Designing a minibinder against a Flavobacterium thiol-disulfide isomerase

This site mixes charged and greasy chemistry. Two loops carry acidic side chains close to aromatic rings and a methionine, and the neighbouring strands add a tryptophan and a lysine. A binder has to cover nonpolar surface while accommodating charges that are costly to take out of water.

Target sequence: MKSTIVIALLLFSNAGYTQEWYTNLDTAKARAISENKNILLVFSGSDWNPSSIALEKEVWQSEEFKADVLTHWVLLSADFPQKNPGSKPVNVQNDNMVLAEKYNRDGFFPWIVVLDKYGKVLGKTGYDTEMSVREYINHIKSFLR

Starting binder, 63 residues: MKSKHEYRQEIYDLLDEADTAEDYQRVIDLIDEAFERYPNSKKFVAFLEEKKEFYEARKEAAQ

Predicted structure:
Amino acid sequence: MKSTIVIALLLFSNAGYTQEWYTNLDTAKARAISENKNILLVFSGSDWNPSSIALEKEVWQSEEFKADVLTHWVLLSADFPQKNPGSKPVNVQNDNMVLAEKYNRDGFFPWIVVLDKYGKVLGKTGYDTEMSVREYINHIKSFLR
Amino acid sequence: MKSKHEYRQEIYDLLDEADTAEDYQRVIDLIDEAFERYPNSKKFVAFLEEKKEFYEARKEAAQ
């Protein structure tokens, strides 16, 4: 049903990025089940929200986080740009709306949702720039306990 | 005793279940407690002010 969403995932993986970010929930769950991992869902405003930009730069690009992805996470992204909203394919825009309705009712940015491999919410939080990178990574991992 | 990080997360947890004016008032009361505890923490105060303004409006709409 959501096969066009897989196309959006391929666009992320084909852009020369060092780690894969899925955009479709069912695809992320299938990968998480296959690899026996949890899902880290991130809602961001990549071109307007300063905390989202800082989170990308300081945490997601850190070597500490990249190491944790190998063992803990399938990454799922719902990015809502404002300068070029049409820059996302329509199927990705639709998937983002489905994700936000299900997991980000109040519209927080950035918003981080830890899911099990079946999509059950284990915890939700924002980005606290007063935490060190290691403290923040440990905070989001604490929901797995 | 309760850290700024703990207040942030407790606010998020209460909002996850909030639906009634009474629920939103509980969040506002927690925000006010956090203000009293950390009145001089600029980034944290900015966070608290933002959430209070937003959820006071939600409370008013829910009455």

All structures and binding effects here were computed, not measured, and the predictions may be mistaken.

In the starting model, the binder's first helix lay along the target's K124 to M131 stretch, and its third helix met the target's D106 and F108. Mutations always refer to the binder.

Candidate 1. Y12F + Y55F made binding much less likely in the model than for the starting design. Each mutation removed a hydroxyl. On the first helix, F12 stayed against the target's W111 and G126 but traded T125 for Y127. On the third, Y55 had hydrogen-bonded to the target's D106 and rested on F108, whereas F55 held no steady contact. Binder R8 gained a salt bridge to target E130 and binder R58 a hydrogen bond to the D106 backbone, while binder Q9 left target F143. The disengagement of position 55 may have outweighed the gains. The starting design was kept.

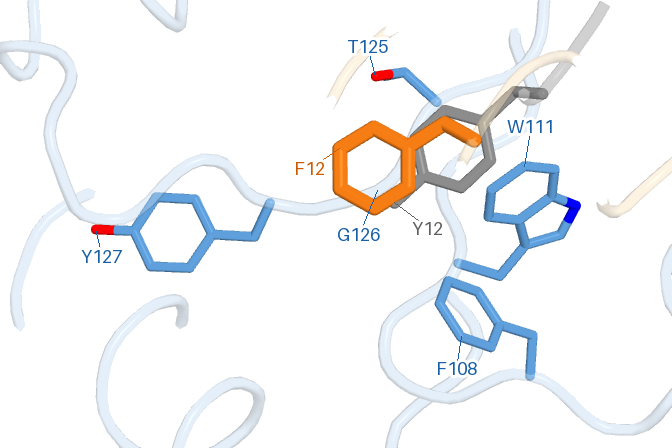
Y12F with target F108, W111, T125, G126 and Y127; in the close-ups the old side chain is gray, the new one orange and target residues blue. Dashes in these pictures mark polar contacts in a single prediction; the text follows the consensus of the predictions, so the two can differ.

Candidate 2. With R26K + R58K, the model rated the binder more likely to bind. Position 26, on the second helix, had no lasting target contact before or after. K58 preserved the arginine's salt bridge to target D106, and binder F54 newly settled against that aspartate. The smaller lysine may have let the third helix sit more snugly, though the two mutations were not separated. This became the best design so far.

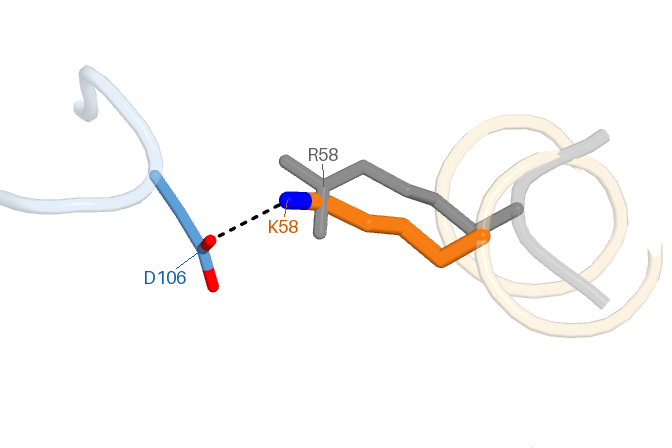
R58K with target D106.

Candidate 3. R8Q + D16N was far less likely to bind, by the model, and was dropped. Both mutations neutralized a charge on the first helix, where R8 had paired with target D128 and D16 with target K124. Amides can hydrogen-bond but cannot form salt bridges. The model could not place this binder reliably, so its new contacts were unknown and any explanation rested on the old ones.

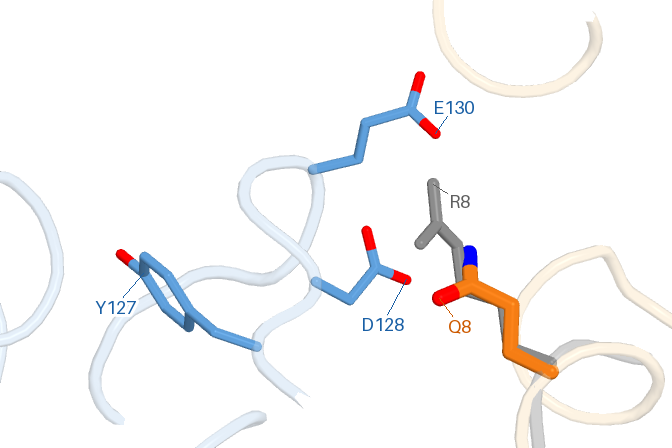
R8Q, overlaid on the earlier pose, with target Y127, D128 and E130.

Candidate 4. K4W + K58E sharply lowered the predicted chance of binding. The lysines had formed salt bridges at opposite ends of the interface, K4 with target E130 and K58 with target D106. Tryptophan offered no charge, and glutamate would probably repel D106. No dependable arrangement emerged, and candidate 2 remained the best design so far.

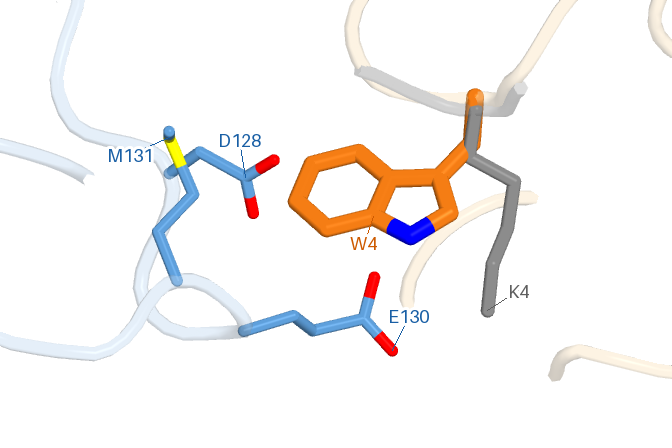
K4W, overlaid on the earlier pose, with target D128, E130 and M131.

Candidate 5. For H5F + R8Y + Y24E, the model judged binding much less likely. H5 had leaned on target M131, R8 had paired with target D128, and Y24 on the second helix had only grazed target R105. Two large rings may have crowded the acidic loop, but the docking was too uncertain to show this. None of the three was retained.

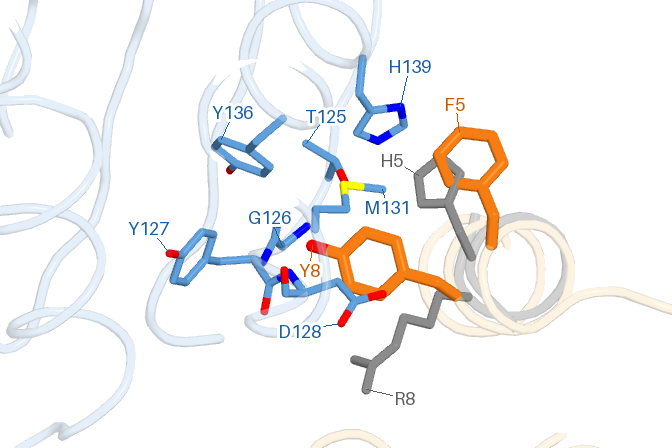
R8Y and H5F with target T125, G126, Y127, D128, M131, Y136 and H139.

Candidate 6. R8D + F54K also came out far less likely to bind in the model and was discarded. Aspartate put a negative charge where arginine had met target D128, with E130 nearby, so repulsion was plausible. Lysine replaced the ring lying against target D106, and any attraction it offered did not yield a credible complex.

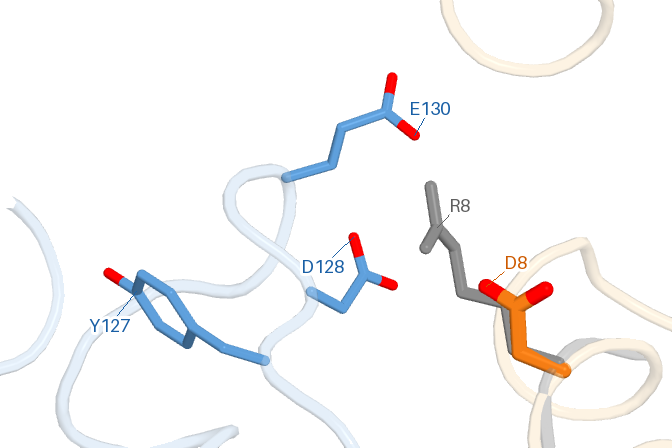
R8D, overlaid on the earlier pose, with target Y127, D128 and E130.

Candidate 7. H5K + K43P + Y55L left the binder much less likely to bind, by the model. H5 had touched target M131, and K43 had merely brushed target T129. Leucine could not reproduce the Y55 hydrogen bond to target D106 or its flat contact with F108, and proline may have disturbed the third helix. The binder's position was unresolved, and the mutations were set aside.

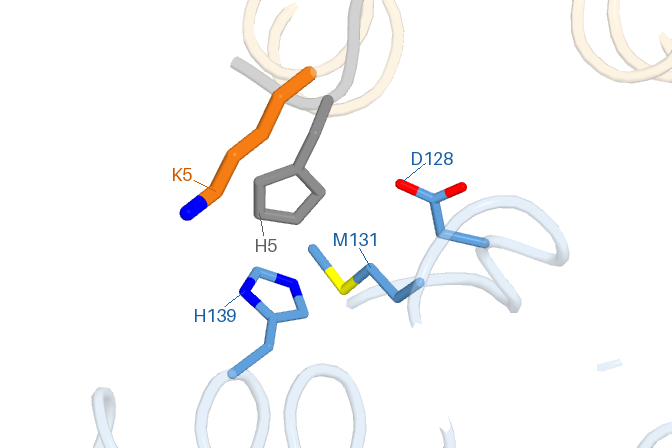
H5K with target D128, M131 and H139.

Candidate 8. After K4P + H5L + K43F, predicted binding was far less likely. Proline removed the salt bridge to target E130 and could have altered the start of the first helix. Leucine replaced the imidazole beside target M131, and phenylalanine added bulk near target T129. Without a trustworthy complex, these effects could not be untangled. Candidate 2 stood.

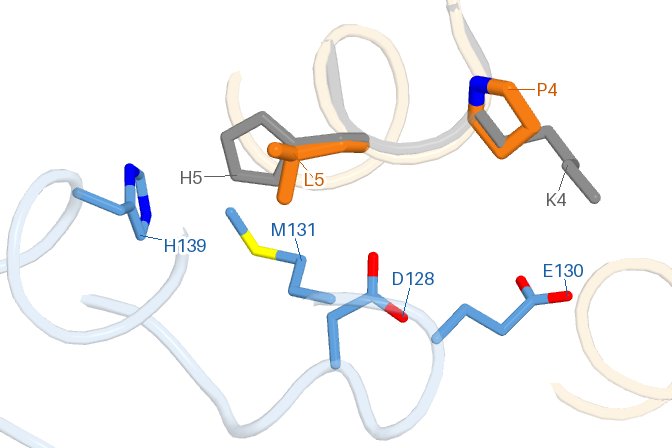
H5L and K4P, overlaid on the earlier pose, with target D128, E130, M131 and H139.

Candidate 9. K51F + F54G + K58L greatly reduced the modelled likelihood of binding and was not kept. All three lay on the third helix, where K51 had rested on target F108, and F54 and K58 had met target D106. Glycine removed a ring and tends to loosen helices, while leucine gave up the salt bridge. The binder found no convincing placement.

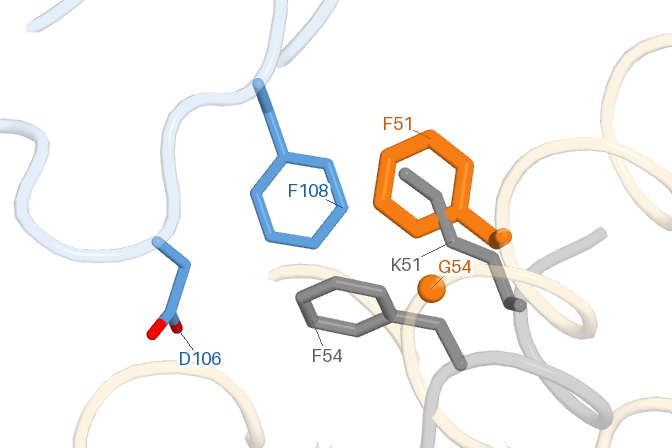
K51F and F54G with target D106 and F108.

Candidate 10. The model found H5F + K51S much less likely to bind, with no well-defined complex. Phenylalanine might seem suited to target M131, but it lacks histidine's polar nitrogens, which could matter beside target D128. Serine was probably too short to reach target F108 as the lysine's hydrocarbon stem had. Neither was carried forward.

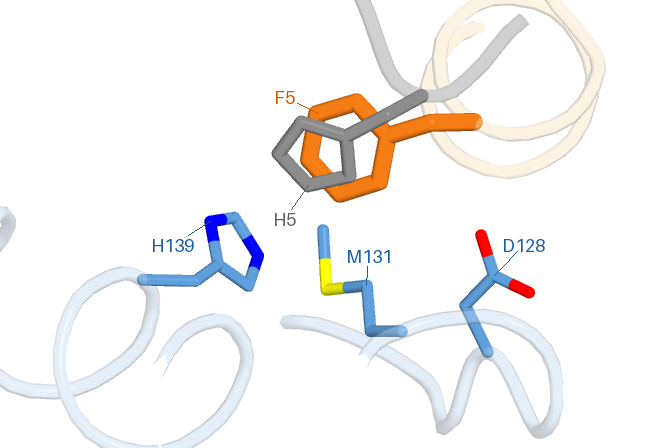
H5F with target D128, M131 and H139.

Candidate 11. Q9H + D16N + F54N was rated far less likely to bind and was dropped. On the first helix, Q9 had hydrogen-bonded to the target's T125, H139 and K124 backbone, a network that a stiffer histidine might not match. The asparagines removed the charge facing target K124 and the ring against target D106. The model gave no reliable replacement contacts.

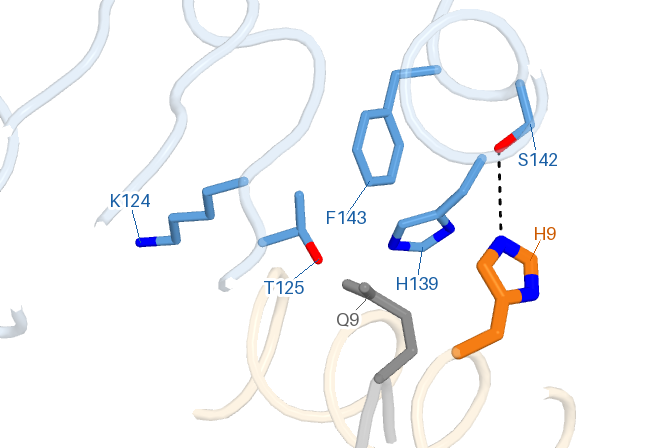
Q9H with target K124, T125, H139, S142 and F143.

Candidate 12. With H5M + K51I, binding again became much less likely by the model, so candidate 2 stayed. Greasy side chains facing target M131 and F108 were chemically reasonable, and the old contacts did not explain the result. The docking was uncertain, and lost hydrogen-bonding ability was only one possibility.

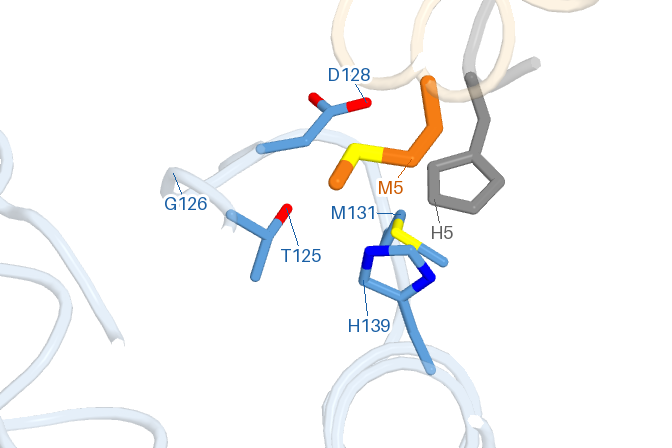
H5M with target T125, G126, D128, M131 and H139.

Candidate 13. K4N + Q9L cut the computed chance of binding steeply and was rejected. Asparagine could not keep the salt bridge to target E130. Leucine might have covered target H139 and F143, but could make none of glutamine's side-chain hydrogen bonds. Either loss may have contributed to the poorly defined complex.

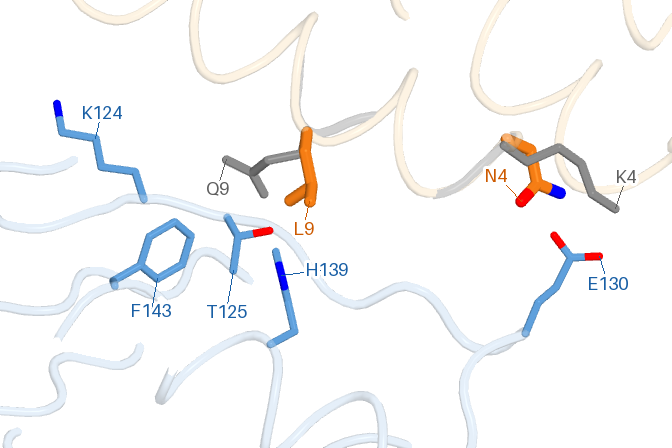
Q9L and K4N, overlaid on the earlier pose, with target K124, T125, E130, H139 and F143.

Candidate 14. D16A + Y55L + K58R proved far less likely to bind in the model, which could not settle on a placement. Arginine at 58 had paired with target D106 in the starting design, so it seemed an insufficient explanation. Alanine abolished the bridge to target K124, and leucine removed the ring beside target D106 and F108. Candidate 2 was retained.

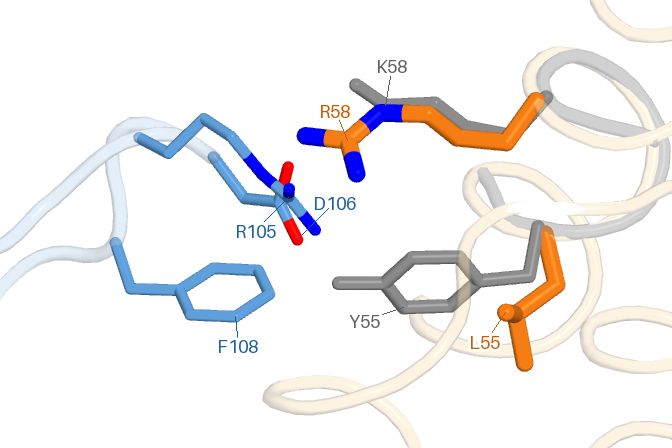
K58R and Y55L, overlaid on the earlier pose, with target R105, D106 and F108.

Candidate 15. R8M + Y12F + Y55F was more likely to bind than candidate 2, by the model, and became the best design so far. The binder shifted on the target. M8 gave up the salt bridge to target D128 but lay along both D128 and E130. F12 left target T125, kept W111 and G126, and added F108 and Y127. F55 lost target D106 but stayed on F108. Binder Q9 lost its hydrogen bonds, while binder L15 reached target W111, K4 pressed against target E130, and E50 hydrogen-bonded to target N49. The same two phenylalanines had fared poorly in candidate 1, which lacked M8, K26 and K58. Their effect therefore appeared to depend on context, perhaps because a flexible, uncharged methionine allowed a shift that nested the aromatic rings more closely.

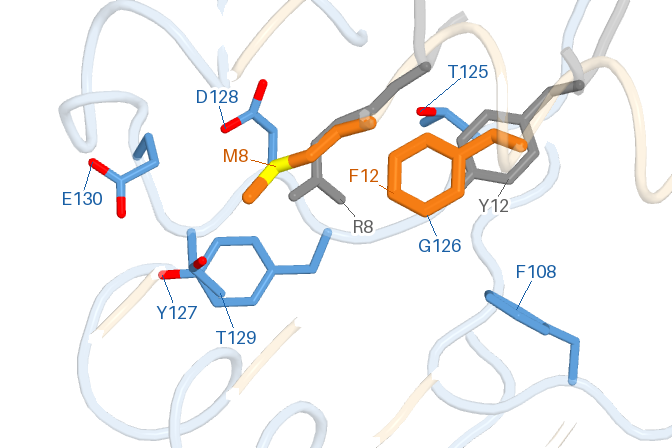
Y12F and R8M with target F108, T125, G126, Y127, D128, T129 and E130.

Candidate 16. L15I + D16A + F54R made predicted binding much less likely than for candidate 15 and was not kept. L15 had fitted against target D106, F108 and W111, where isoleucine's different branching might fit less well. Alanine removed the bridge to target K124, and arginine replaced the ring covering target G107 and F108. No reliable complex was available to distinguish these causes.

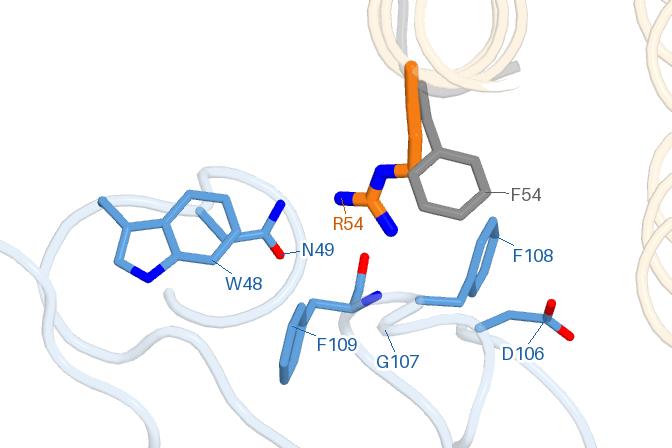
F54R, overlaid on the earlier pose, with target W48, N49, D106, G107, F108 and F109.

Candidate 15 was the best design overall, carrying R8M + Y12F + R26K + Y55F + R58K. The model placed it confidently and rated it far more likely to bind than the start.

Final binder: MKSKHEYMQEIFDLLDEADTAEDYQKVIDLIDEAFERYPNSKKFVAFLEEKKEFFEAKKEAAQ

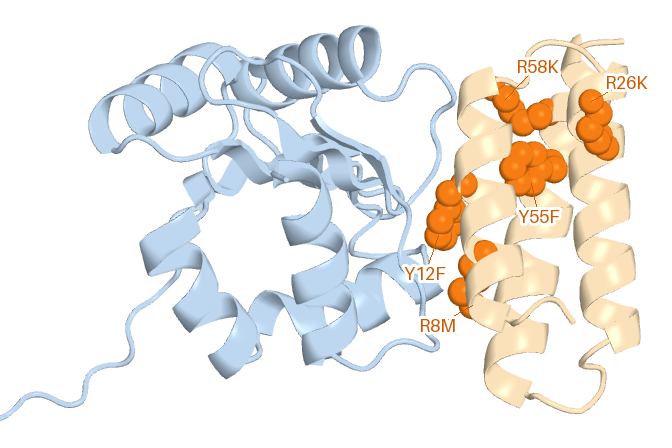
The final complex, with the target pale blue, the binder pale orange and side chains that differ from the start as orange spheres.

The predictions favored a nonpolar centre built around the target's F108. Binder F12, L15, F54, F55 and the stem of K51 gathered there, with F12 and L15 also covering target W111. Around that centre they favored complementary charges: binder K4 for target E130, D16 for target K124, and K58 for target D106. Position 8 did not need a positive charge in the final pose, where methionine lay along the acidic loop.

Polar side chains completed the modelled rim. Binder H5 hydrogen-bonded to target D128, K43 to the target's T129 backbone, K51 to its F109 backbone, and E50 to its N49 and S51. The predictions argued against putting acids opposite target D106 or D128, removing the charges at binder positions 4, 16 and 58, replacing H5 or K51, and giving up the rings at 54 and 55. Every candidate combined mutations, so these preferences are inferences from combinations.